# Swapping side chains on a minibinder for an OsmC family protein

A tyrosine stands out on a strand of the target, an OsmC family protein from Pseudomonadota. Two arginines, a glutamate and the chain's C-terminal tail share the site with it.

Target sequence: MDLVYTTTMLTQGGRSGQIQNEDGSFKLKLAVPKEMKGSGDGTNPEQLFAGAFAACFEHSIRHIAKTDKLPLRGCYVEAVLSMYVNFEGAYRMALTLTAFMAGPLDQSTADSLMERAKGICPYADATKTNMTLNLKAVLDTPEAA

Starting binder, 80 residues: DRAYAVRHLKAIARRLLRDGDRLSPRTLFALKAYGTDRVRYLAEESRDSPRKQEIGRRAVEAVAAGDWAEFYRLVMELVR

Every structure and outcome here is a computed prediction, untested in the laboratory.

At the start, binder helix 2 lies along the target strand carrying R73, Y76 and E78, while helix 1 meets the tail. Each round makes one or more swaps in the incumbent, the best binder so far.

## Round 1: A33M

Binder A33, on helix 2, rests against target Y76. Tighter or looser predicted binding after A33M?

Result: Looser, by prediction, so the starting design stays. The variant cannot be placed reliably on the target. Methionine may be too long for this spot, though there are no contacts to confirm that.

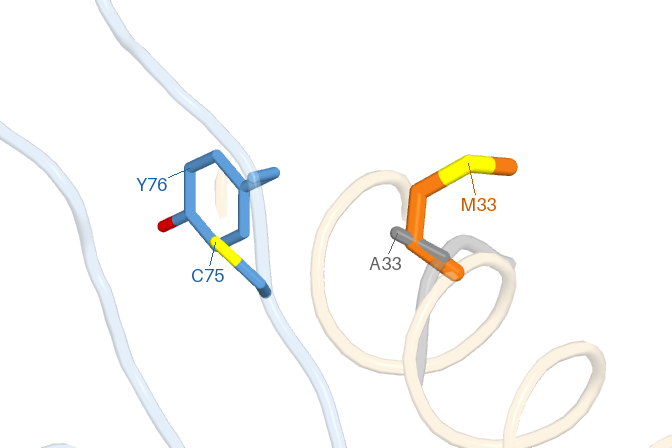
A33M beside target C75 and Y76, with the old side chain gray, the new one orange and target residues blue. Dashes in these pictures mark polar contacts in a single prediction; the text counts only contacts that most of the models share.

## Round 2: R26H and Y41F

On helix 2, R26 forms a salt bridge with target E78, and Y41 lies against target R73. Is this variant expected to keep, gain or lose binding?

Result: Likely to lose binding, and the incumbent stays. H26 touches target F100 and hydrogen-bonds to Y76, but the salt bridge is gone, and F41 finds no lasting partner. Either loss could outweigh the gains, which include a hydrogen bond from binder R38 to the target R73 backbone.

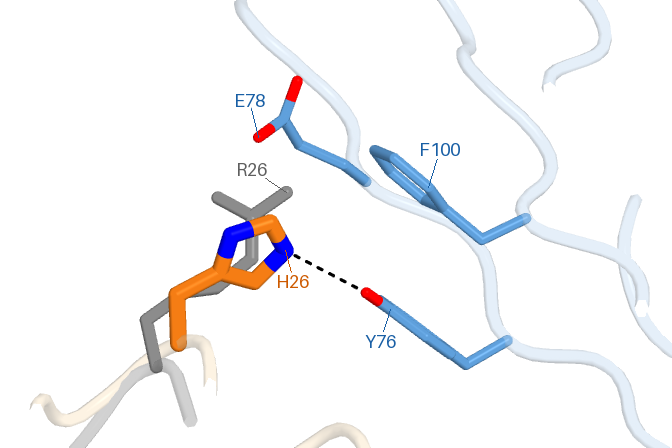
R26H with target Y76, E78 and F100.

## Round 3: A33I

The alanine facing target Y76 now becomes a branched isoleucine. Does A33I make this a weaker binder in the prediction?

Result: Not weaker; predicted stronger, in fact, and A33I is carried forward. I33 only grazes target C75 and Y76, which hardly explains the gain. On helix 1, Y4 picks up target G103 and P104, and H8 trades contact with target P142 for a hydrogen bond to E143. The binder may be settling differently as a whole.

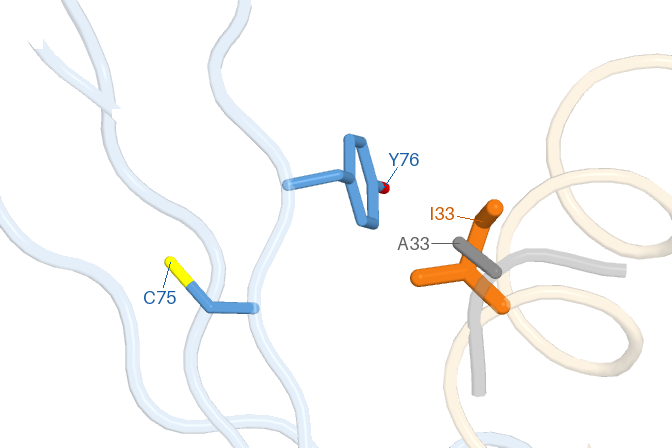
A33I with target C75 and Y76.

## Round 4: H8A, R26K and L31Q

Binder H8 hydrogen-bonds to target E143. On helix 2, R26 now reaches target Y76, E78 and F100, while L31 leans on target P142 and E143. Any predicted binding penalty from these swaps?

Result: Yes, a large predicted penalty, and none is kept. K26 retains only the salt bridge, Q31 shifts to target A145, and A8 has no stable contact. Binder Y4 also loses target G103 and P104. Several supports seem to fail together, so no single swap takes the blame.

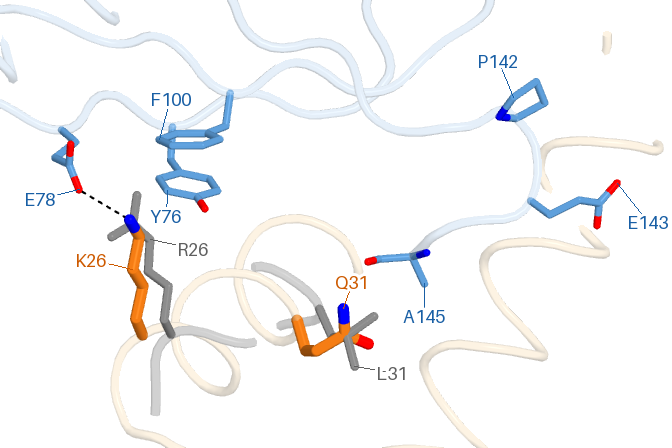
R26K and L31Q with target Y76, E78, F100, P142, E143 and A145.

## Round 5: A11V, R38M and Y41M

A11, on helix 1, touches target E143. On helix 2, R38 and Y41 both meet target R73, and R38 also pairs with target E143. If you tried these swaps, what binding outcome would you anticipate?

Result: Essentially no predicted change, so the incumbent stays. V11 still touches target E143, and both methionines lie against target R73. Nonpolar chains can apparently cover that arginine, although gains and losses may be cancelling.

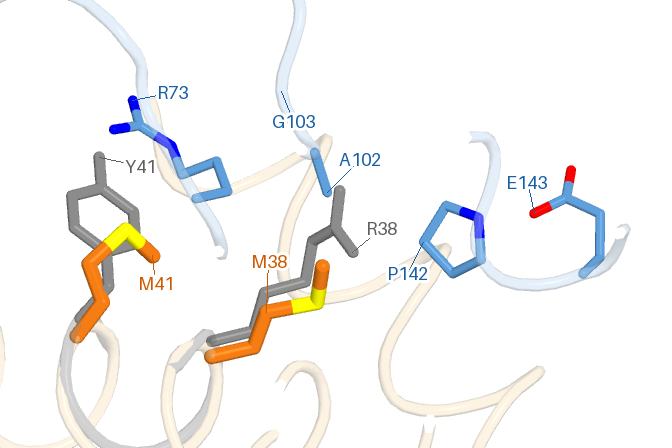
R38M and Y41M with target R73, A102, G103, P142 and E143.

## Round 6: Y4N, R18K and D37A

On helix 1, Y4 rests on target G103 and P104, and R18 skims target A145. D37, on helix 2, forms a salt bridge with target R62, touches G74 and hydrogen-bonds to the C75 backbone. Tighter or looser modelled binding after these swaps?

Result: Far looser, as modelled, and all are dropped. No dependable complex emerges. Alanine cannot make either of the aspartate's polar bonds, a plausible cause, but losing the Y4 ring may matter too.

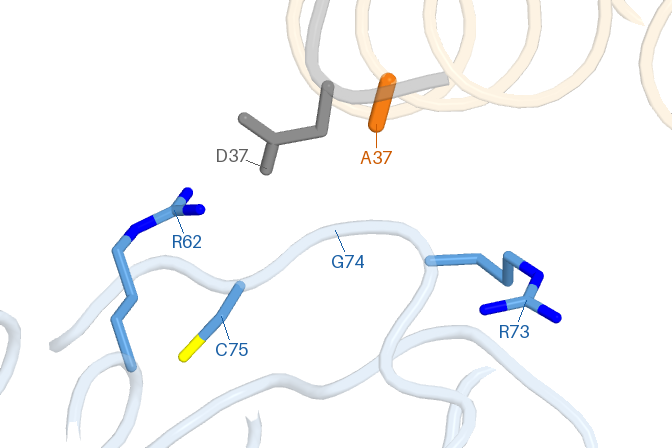
D37A with target R62, R73, G74 and C75.

## Round 7: H8F and R38I

Binder H8 and R38 both make polar contacts with target E143, and R38 also lies against target R73. Is this variant expected to keep, gain or lose binding?

Result: Likely to gain binding, and both swaps join the incumbent. F8 nestles against target A102, D140, T141 and P142, while I38 stays on target R73. Binder Y4 adds a hydrogen bond to the target G103 backbone. The phenyl ring probably fills space beside the tail, and isoleucine removes a positive charge next to an arginine, but their contributions cannot be separated.

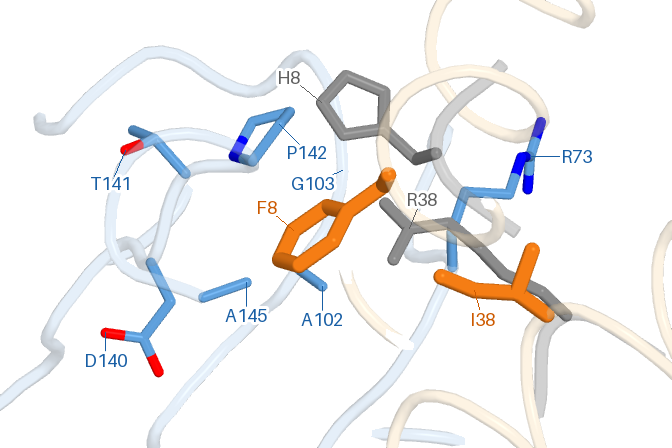
H8F and R38I with target R73, A102, D140, T141 and P142.

## Round 8: D37P

Binder D37 still holds target R62, G74 and the C75 backbone. Does proline here make a weaker binder in the prediction?

Result: Yes, a much weaker predicted binder, so D37 stays. P37 makes no persistent contact, and helix 1 rearranges its contacts with the tail. Proline both removes the carboxylate and tends to distort helices, and either effect could contribute.

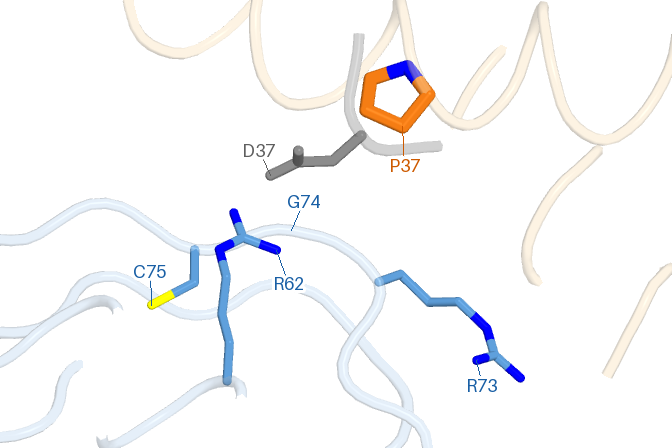
D37P with target R62, R73, G74 and C75.

## Round 9: K32V, I33A and V63L

Binder I33 brushes target C75 and Y76. Neither K32, on helix 2, nor V63, on helix 3, touches the target consistently. Any predicted binding penalty from these swaps?

Result: None; it's a predicted bonus, and all three are carried forward. The restored A33 sits against target Y76, while V32 and L63 stay off the interface. The contacts leave the gain unexplained. Since isoleucine beats alanine in round 3, the other swaps may help by changing how the binder's helices sit together.

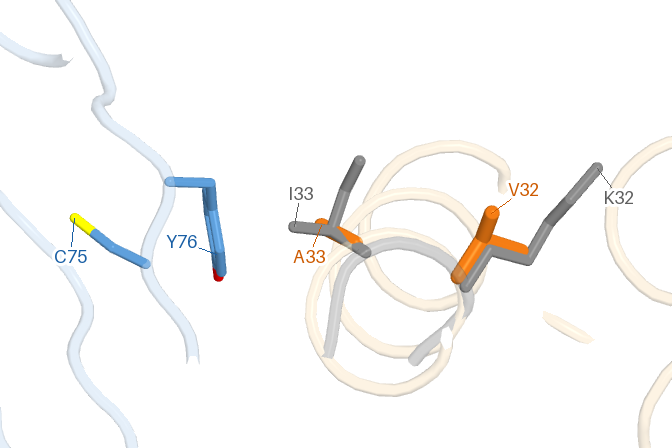
I33A and K32V with target C75 and Y76.

## Round 10: R15I and R26W

R15, on helix 1, touches target A145 and hydrogen-bonds to its backbone. Binder R26 pairs with target E78. If you tried both swaps, what binding outcome would you anticipate?

Result: A steep predicted decline, and both arginines stay. The variant has no trustworthy bound arrangement. Isoleucine's side chain cannot supply the hydrogen bond, nor tryptophan the salt bridge, so either or both may be responsible.

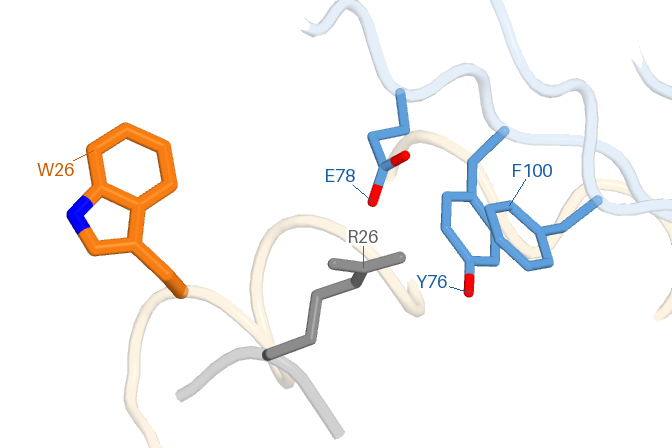
R26W laid onto the earlier design's pose, with target Y76, E78 and F100.

## Round 11: Y41L

Binder Y41 lies against target R73. Tighter or looser predicted binding after Y41L?

Result: Looser, by prediction, and Y41 stays. L41 still touches target R73, so contact alone seems insufficient. Tyrosine's flat ring and hydroxyl may suit arginine better than a short, branched hydrocarbon does.

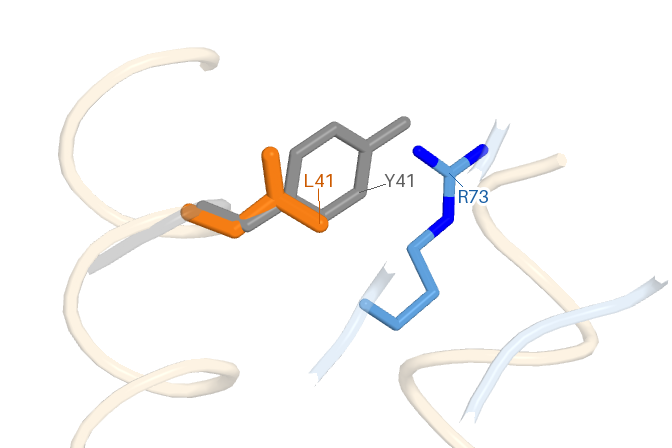
Y41L with target R73.

## Round 12: F29Y

F29, on helix 2, rests against target Y76. Is the F29Y variant expected to keep, gain or lose binding?

Result: Likely to keep it, and the incumbent is unchanged. Y29 meets target Y76 just as phenylalanine does. The shared ring presumably does the work, with the hydroxyl adding little.

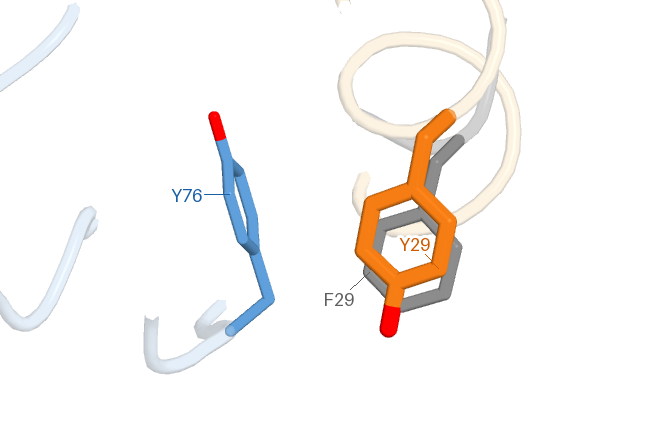
F29Y with target Y76.

## Round 13: D1P and Y41R

D1, at the binder's N-terminal tip, lightly touches target P71, R73 and P104. Binder Y41 covers target R73. Do these swaps make a weaker binder in the prediction?

Result: Yes, a weaker predicted binder, and neither is kept. P1 only skims target R73, while R41 presses a positive charge against it. Repulsion is a reasonable explanation, though removing the nearby aspartate may add to the cost.

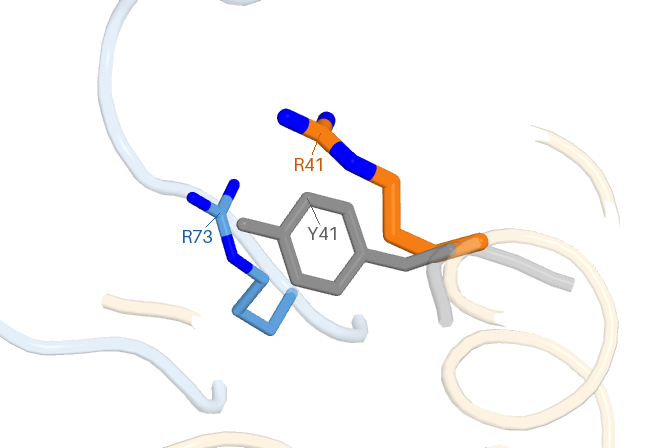
Y41R with target R73.

## Round 14: D1L, I12M and I38L

Binder D1 grazes target P71, R73 and P104, and I12, on helix 1, just reaches target A145. Binder I38 rests on target R73. Any predicted binding penalty from these swaps?

Result: Yes, a predicted penalty, so the incumbent stays. L1 and M12 remain marginal, and L38 keeps target R73. Binder Y4 even gains contacts, and Y41 adds a hydrogen bond, so the contacts do not account for the decline.

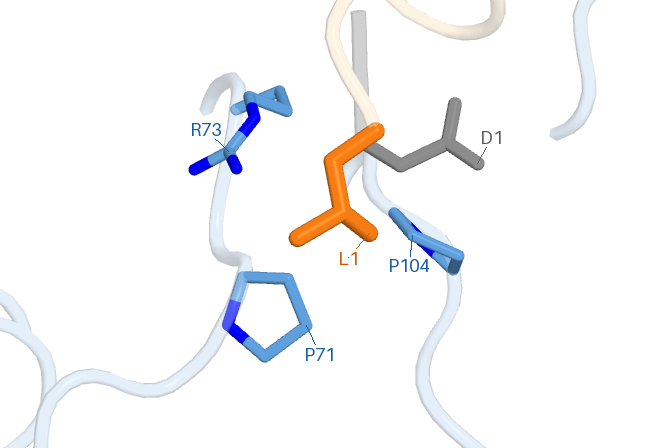
D1L with target P71, R73 and P104.

## Round 15: Y41A

Binder Y41, lying against target R73, is replaced by alanine. If you tried this swap, what binding outcome would you anticipate?

Result: A predicted decline, and Y41 stays. A41 no longer holds on to the target, probably because a methyl group is too short. Binder Y4 picks up target R73 but evidently does not compensate.

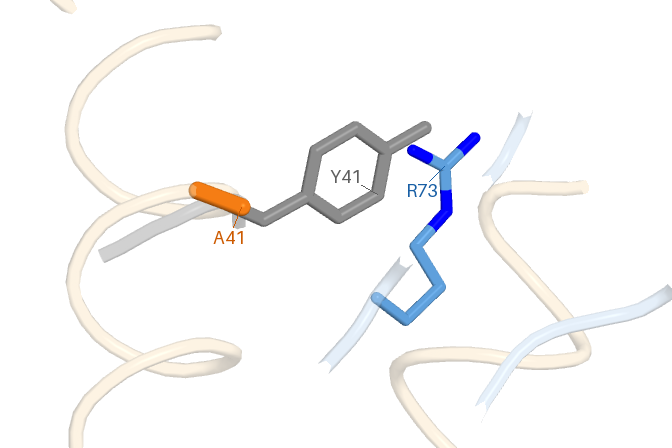
Y41A with target R73.

## Round 16: Y41K

Lysine replaces the same binder tyrosine beside target R73. Tighter or looser predicted binding after Y41K?

Result: Looser, by prediction, and the swap is dropped. K41 reaches target R73 but brings a like charge close to it. Repulsion probably accompanies the loss of the ring.

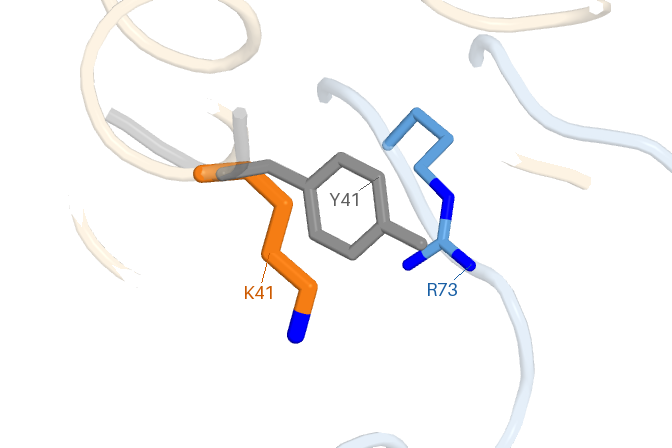
Y41K with target R73.

## The final design

The best design is the incumbent from round 9, predicted to bind far better than the start. It carries H8F, K32V, R38I and V63L, with position 33 back at alanine.

Final sequence: DRAYAVRFLKAIARRLLRDGDRLSPRTLFALVAYGTDIVRYLAEESRDSPRKQEIGRRAVEALAAGDWAEFYRLVMELVR

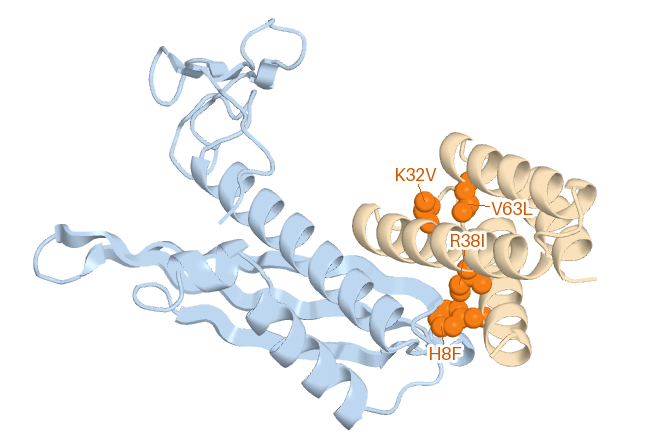
The whole final complex, with the target pale blue, the binder pale orange and side chains that differ from the start as orange spheres.

## What this target wants

The predictions favor a binder helix that surrounds target Y76 with an aromatic ring at 29 and compact residues at 30 and 33. Position 33 accepts alanine or isoleucine, depending on the other swaps. Binder Y34, never swapped, spans target G74 to Y76 and F100 to A102, and hydrogen-bonds to target D140.

They also favor keeping the binder's polar anchors: aspartate at 37 for target R62 and the C75 backbone, arginine at 26 for target E78, and arginine at 15 for the target A145 backbone. The case for those arginines rests on combined swaps.

Beside target R73, the preferred binder residues are isoleucine at 38 and tyrosine at 41, although methionines at both break even in one combination. Near the target's tail, the favored design sets the rings of Y4 and F8 against target P142.

The predictions argue against methionine at binder position 33, proline at 37, and alanine, leucine or a positive charge at 41.